# Nanobody variants against an AsnC/Lrp transcription regulator

The target is an AsnC/Lrp ligand binding domain-containing transcription regulator from Alphaproteobacteria, possibly a single domain of it.

Target sequence: MKTFFVQIKCELGKTYDVADQLVHRSIASEIYSTAGHFDLIAKFHVNDSVEIGQFIAENVQSLNNIRDTETIVAYRAFS

Starting nanobody, numbered sequentially rather than by an antibody scheme: QVQLQESGGGLVQAGGSLRLSCAASGNISSFLYMGWYRQAPGKEREFVAGINWRGRIKYADSVKGRFTISRDNAKNTVYLQMNSLKPEDTAVYYCAVYIRPPSGPLLAELYWGQGTQVTVSS

Structure prediction before any mutation:
């Protein structure tokens, strides 16, 4: 299993709509509402065979009302 | 900790009906989404029906007019009424819920049920 996070910048006033699209796809294990440059953070778990960039393009960046995304790949946690 | 329990699956003849239930228990502040998914042997899991916190309902095209999703918020339960069943509806059916915990920064966390088998004979 690969774990990664995608920070999502939504179109103005559309954060709710983007979150609704994410939950209907049921692909993110956790969703956070954030303050700052991005509006949402979504956590994903995929099989090791899955190419992360393609997964994000097909399942996240394809959604409506997203302005930008930034991927954070998680490596083994310390301690 | 949240647990999901599906029930209502079984064997039914084509044209028949089944009603699936998924009850959630544990430390739950609110439900943001409740849905049903299915996986047939050798296939990827696919969306069947979902209902969000405002009551917006979506169905897969293959089940529209035959399946009905509903929920009982007092019982933390989502239902799937399956009518006019076809052999191609044969699959393990999973419920999925997005739950907001009572505290912390988490908006929604996804939980999956263990699955219930639905088999439709011709």
């Amino acid at each position: 299993m690969k774990t990664f996070f995608v920070q999502i910048k939504c179109e103005l006033g559309k954060t709710y709509d983007v979150a609704d699209q994410l939950v209907h796809r049921s692909i993110a294990s956790e969703i956070y509402s954030t303050a700052g440059h991005f509006d949402l953070i979504a956590k994903f778990h995929v099989n090791d065979s899955v190419e992360i960039g393609q997964f994000i393009a097909e399942n996240v960046q394809s959604l409506n009302n997203i302005r930008d995304t930034e991927t954070i790949v998680a490596y083994r946690a310390f301690s | 900790q949240v647990q999901l329990q599906e029930s209502g699956g079984g064997l039914v003849q084509a044209g028949g009906s089944l009603r699936l239930s998924c009850a959630a228990s544990g430390n739950i502040s609110s439900f943001l989404y409740m849905g049903w998914y299915r996986q047939a042997p050798g296939k990827e899991r696919e969306f069947v029906a979902g209902i969000n916190w405002r009551g917006r309902i979506k169905y897969a095209d293959s089940v529209k007019g035959r399946f009905t999703i509903s929920r009982d918020n007092a019982k933390n339960t989502v239902y799937l009424q399956m009518n006019s069943l076809k052999p191609e509806d044969t699959a393990v059916y999973y419920c999925a819920v997005y739950i907001r915990p009572p505290s912390g920064p988490l908006l929604a966390e996804l939980y999956w049920g263990q699955g219930t088998q639905v088999t439709v004979s011709s």

All structures and binding outcomes here are computed predictions, not measurements.

## CDR3 and the target strand

The first variant pairs A96L and E109R in CDR3 and scores above the starting design. Binder Glu109 sat near the like-charged target Glu30, whereas Arg109 rests against it and forms a salt bridge. Leu96, like the alanine before it, only grazes target Ser26. Charge complementarity is a plausible explanation, though neither replacement is tested alone. This variant becomes the current lead.

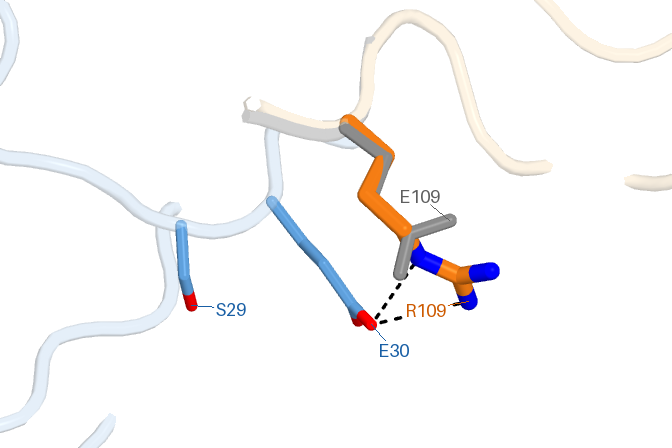
E109R beside target Ser29 and Glu30, with the old side chain gray, the new one orange and target residues blue. These views use one predicted model apiece and draw its polar contacts as dashes; the text goes by what most predictions agree on, which may be fewer bonds.

With L96F and R109E, the next variant scores level with the current lead, which stays. Phe96 still only brushes target Ser26, and Glu109 trades the salt bridge for like charges. Other contacts shift, including a new backbone hydrogen bond from binder Pro105 to target Ser33. These may compensate, but the salt bridge appears dispensable in this setting.

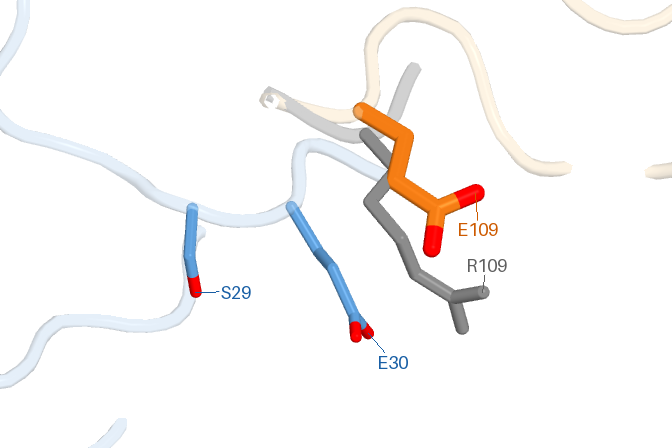
R109E near target Ser29 and Glu30.

Combining A108S and L110F gives a score far below the current lead, with no reliable binding pose. Binder Ala108 and Leu110 had made backbone hydrogen bonds to target Ile31 and Ser29, respectively. A polar serine or a rigid aromatic ring may fit poorly where the two backbones run together.

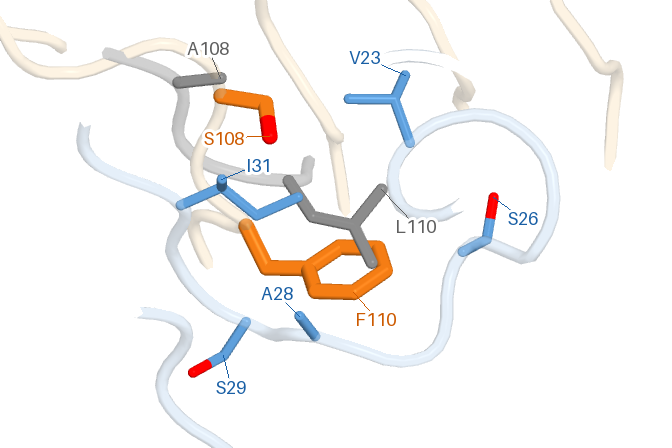
L110F and A108S with target Val23, Ser26, Ala28, Ser29 and Ile31.

Y98W with L106G, both in CDR3, also scores far below the current lead, and the binder cannot be placed with confidence. Its Tyr98 had lain against target Val23 and Ser26 and hydrogen-bonded to the Ala28 backbone, while its Leu106 covered target Glu30 and Tyr32. Tryptophan is bulkier and lacks the hydroxyl, and glycine offers no side chain, so either could be responsible.

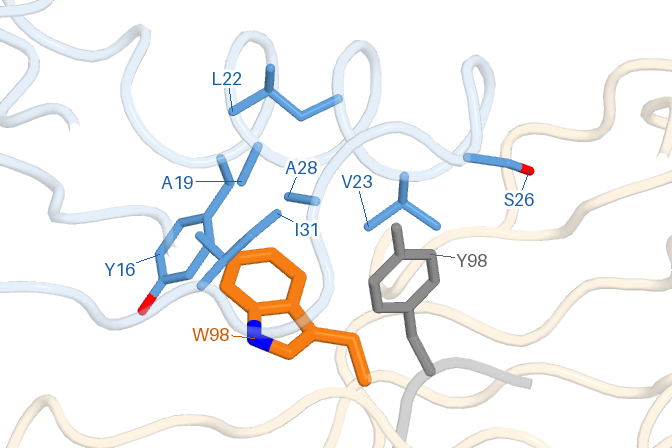
Y98W among target residues including Val23, Ser26, Ala28 and Ile31.

## CDR loops across the helix and strand

The variant carrying L32R in CDR1 and L110M in CDR3 scores above the current lead. Binder Leu32 hardly reached target Val23, but Arg32 forms a salt bridge with Asp20 on the target helix. Flexible Met110 keeps the backbone bond to target Ser29 and extends to Ser26. Both may contribute, and both carry forward into the new lead.

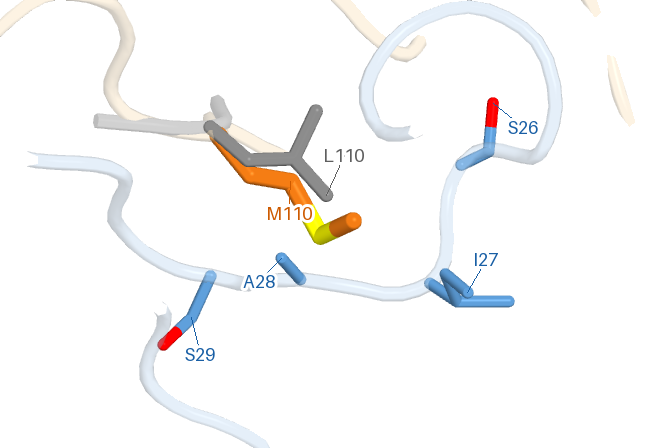
L110M beside target Ser26, Ile27, Ala28 and Ser29.

Y98I, R100L, L106R and R109S together put the next variant far below the current lead, and its position on the target is uncertain. These CDR3 replacements remove the tyrosine bonded to the backbone of target Ile27 and Ala28, the leucine on target Tyr32 and the arginine paired with target Glu30. Binder Arg100 had only skimmed target Tyr16. The individual effects cannot be separated.

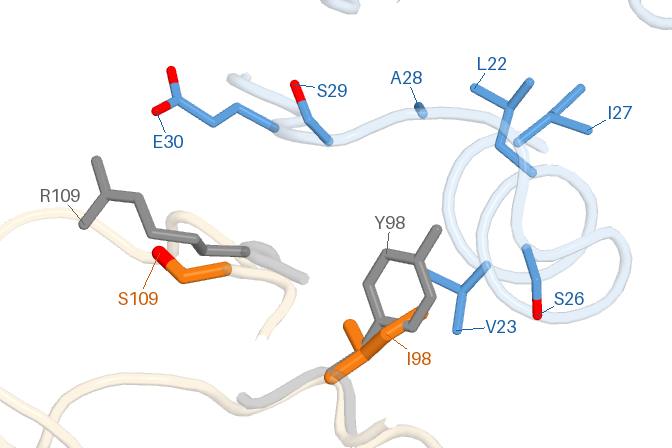
Y98I and R109S, laid onto the earlier design's pose, near target Val23, Ala28 and Glu30.

A variant with Y33F, L106W, A108P and M110P scores far below the current lead and yields no dependable complex. Proline lacks an amide hydrogen and restricts the backbone, so it probably disrupts the pairing of binder positions 108 and 110 with target Ile31 and Ser29. The larger Trp106 next to target Tyr32 could also matter, as could the loss of the CDR1 hydroxyl near target Val23 and His24.

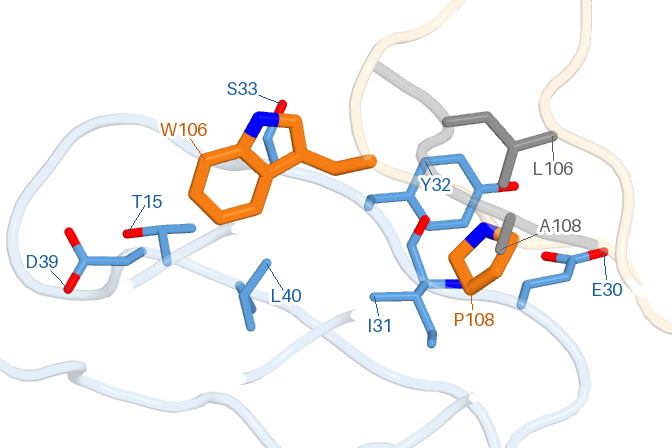
L106W and A108P, laid onto the earlier design's pose, near target Glu30, Ile31 and Tyr32.

R56S in CDR2 and P105K in CDR3 produce a score far below the current lead. Binder position 56 has no persistent target contact with either side chain. Lys105 retains the backbone bond to target Ser33 but loses the proline's contact with target Tyr32. These small changes do not explain so large a drop.

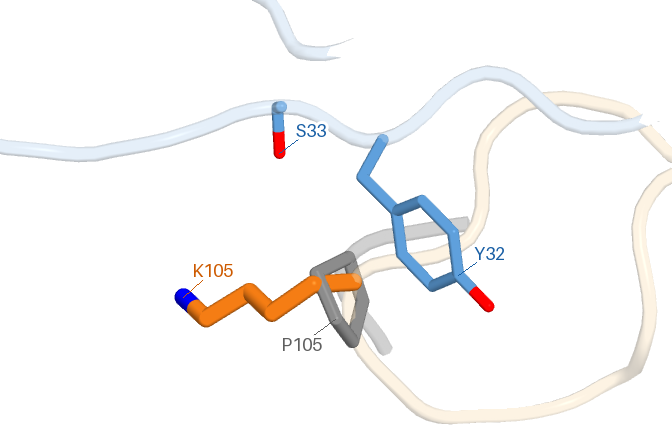
P105K beside target Tyr32 and Ser33.

With Y33Q and R109D, the variant scores far below the current lead and has no well-defined pose. Glutamine removes the CDR1 ring that lay on target Val23 and His24, and aspartate puts negative charge near target Glu30. Because an acidic residue at 109 was tolerated earlier, the lost ring is the likelier cause, though this is an inference.

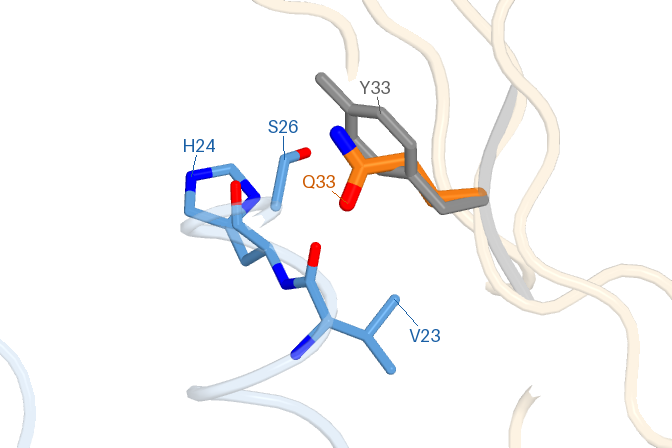
Y33Q, laid onto the earlier design's pose, near target Val23, His24 and Ser26.

Pairing Y33D with L107F leaves the score far below the current lead. Binder Asp33 still touches target Val23 but no longer His24, and it brings charge to a nonpolar contact. Phe107 keeps the backbone bond to target Ile31 and reaches Ala19, while giving up Tyr32 and Ser33. Either change could weaken the fit.

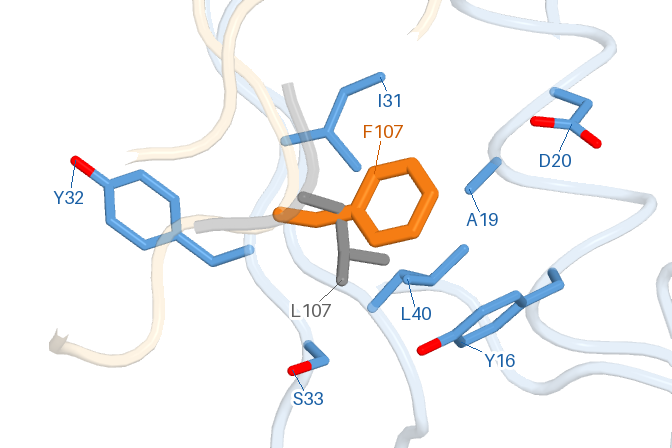
L107F among target Tyr16, Ala19, Ile31, Tyr32 and Ser33.

The variant combining R32F, I99V, P101G and P105K scores above the current lead. In CDR1, Phe32 exchanges the salt bridge to target Asp20 for contact with Tyr16, Ala19 and Val23, a largely nonpolar helix face suited to an aromatic ring. Binder positions 99 and 101 remain without steady contacts, and Lys105 again keeps the backbone bond to target Ser33. Phe32 is the most evident gain, although it is not isolated. All four replacements enter the new lead, so Lys105 is acceptable in this context.

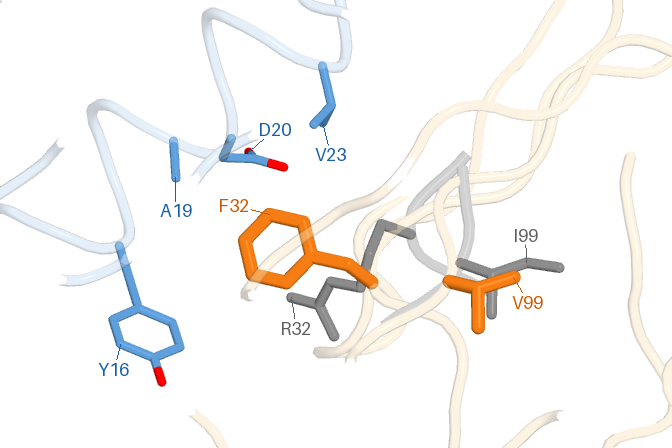
R32F and I99V with target Tyr16, Ala19, Asp20 and Val23.

## CDR3 side chains and the target loop

Y98F with L107V scores below the current lead. Binder Phe98 stays on target Val23 but, lacking the hydroxyl, loses the hydrogen bond to the Ala28 backbone in the target loop. Val107 preserves the leucine's contacts and adds target Tyr32. The missing hydrogen bond is thus the more apparent cost.

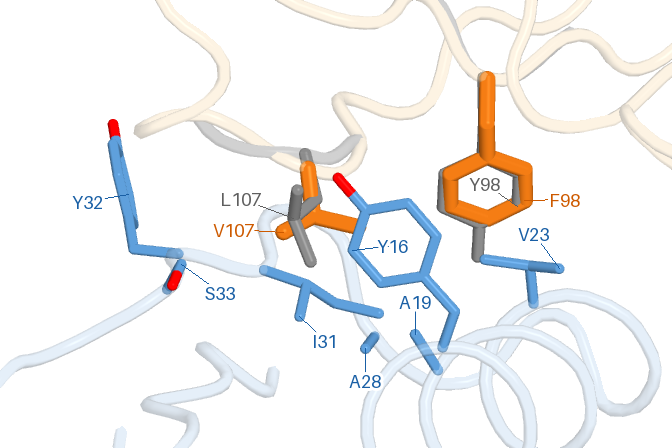
L107V and Y98F near target Tyr16, Val23, Ala28 and Ile31.

R54T in CDR2 and Y98E together score far below the current lead, and the binder adopts a different pose. Thr54 loses the arginine's faint contact with target Tyr16 and Asp17. Glu98 leaves target Val23 and Ala28 and only grazes target Ile52, Gly53, Ile56 and Thr71. A carboxylate probably suits the original nonpolar site poorly.

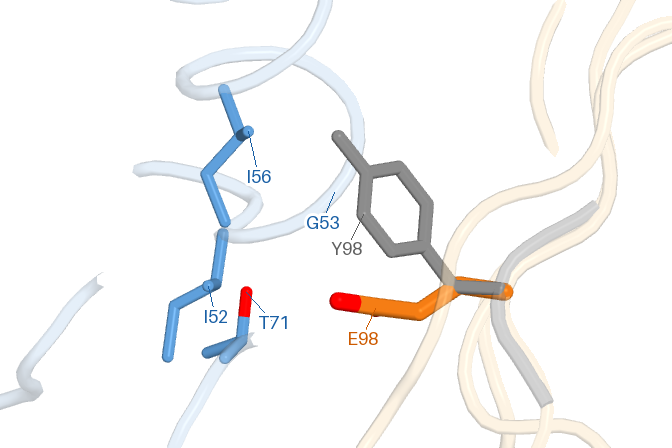
Y98E near target Ile52, Gly53, Ile56 and Thr71, with the old binder laid onto the new pose.

For L96F, Y98H, K105R and L107Y, the score falls far below the current lead and no trustworthy pose emerges. Shorter His98 may not reach the target Ala28 backbone, and Tyr107 may crowd the leucine's site among target Tyr16, Ile31 and Ser33. Phe96, beside target Ser26, was tolerated earlier, and Arg105 keeps the lysine's charge, making these weaker suspects.

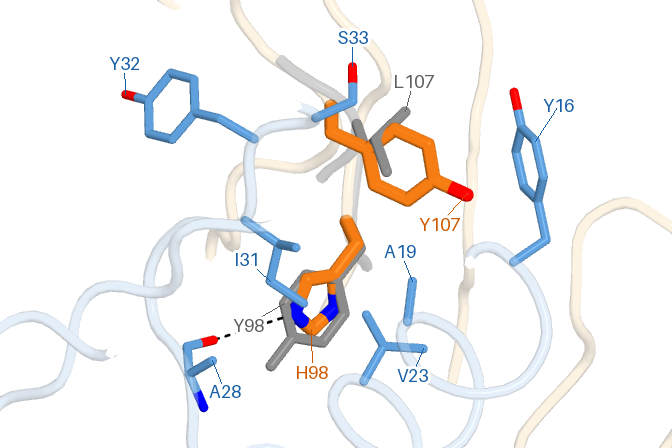
L107Y and Y98H near target Tyr16, Val23, Ala28 and Ile31.

The variant with L96W and L106F scores far below the current lead. Trp96 and Phe106 still meet target Ser26 and Tyr32, respectively. However, binder Lys105 and Leu107 both lose their contact with target Ser33, and framework Tyr37 moves its hydrogen bond from target His24 to Ser26. The added bulk may displace CDR3.

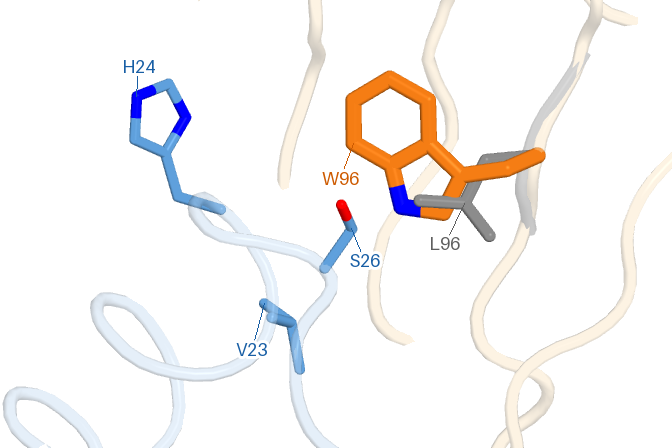
L96W beside target Val23, His24 and Ser26.

Y98N with L106F scores below the current lead. Binder Asn98 touches target Val23 but loses the bond to Ala28. Phe106 stays on target Tyr32, and the neighboring contacts with target Ser33 again disappear. That recurrence suggests phenylalanine disturbs this end of the backbone pairing.

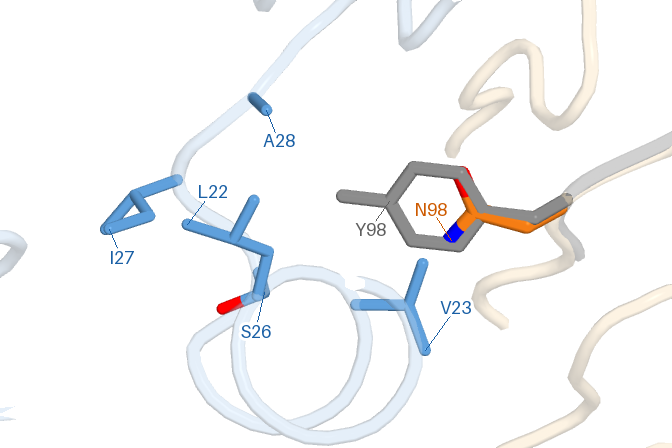
Y98N near target Val23, Ser26, Ile27 and Ala28.

Together, L96T, Y98H, L106Y and A108D score far below the current lead, with no reliably modelled complex. Asp108 introduces charge where binder Ala108 lay against target Ile31, next to acidic Glu30. The other replacements alter side chains that met target Ser26, Val23 and Tyr32, so no single cause can be assigned.

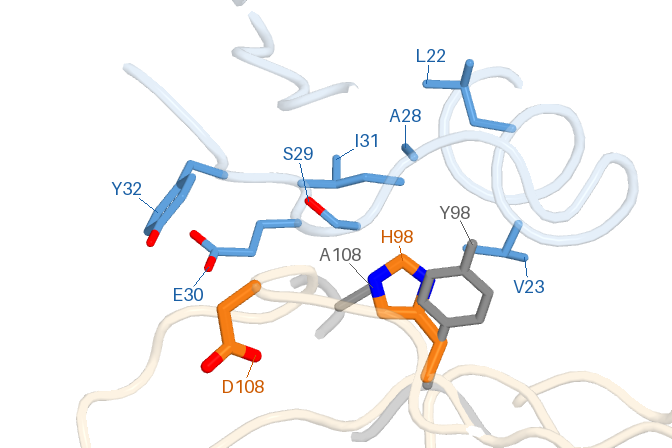
Y98H and A108D, laid onto the earlier design's pose, near target Val23, Ala28, Glu30 and Ile31.

## The complete interface

The best design carries L32F, A96L, I99V, P101G, P105K, E109R and L110M. It scores far above the starting nanobody and has a confidently predicted interface.

Final sequence: QVQLQESGGGLVQAGGSLRLSCAASGNISSFFYMGWYRQAPGKEREFVAGINWRGRIKYADSVKGRFTISRDNAKNTVYLQMNSLKPEDTAVYYCLVYVRGPSGKLLARMYWGQGTQVTVSS

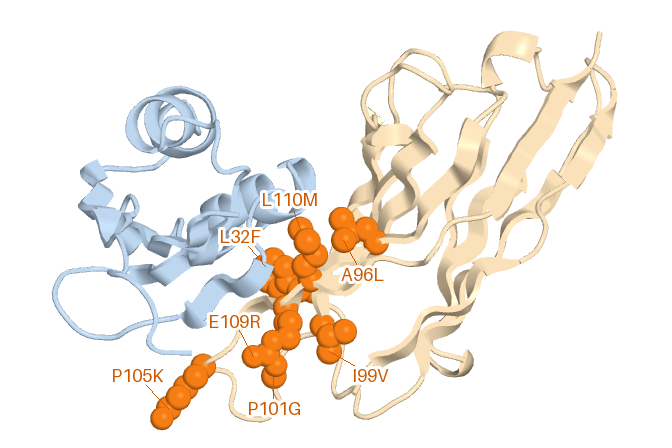
The final complex, with the target pale blue, the binder pale orange and side chains that differ from the start as orange spheres.

The predictions favor a CDR3 that pairs its backbone with target Ser29, Ile31 and Ser33 through binder positions 105, 107, 108 and 110. The preferred side chains are leucine at 106 and 107, a small alanine at 108 and a flexible methionine at 110. Arg109 complements target Glu30 but does not appear essential.

On the target helix, the predictions favor aromatic cover, with binder Phe32 on Tyr16, Ala19 and Val23, and binder Tyr33 on Val23 and His24. Binder Asn52 and Trp53 meet target Asp20, while framework Tyr37 and Phe47 meet target His24. Binder Tyr98 links the helix to the target loop, with its ring on Val23 and a hydrogen bond to the Ala28 backbone. Every variant that replaces it scores lower, though always alongside other replacements.

With the same caveat, the predictions disfavor prolines at binder positions 108 and 110, acidic residues at 33, 98 and 108, aromatic rings at 106, 107 and 110, and tryptophan at 96.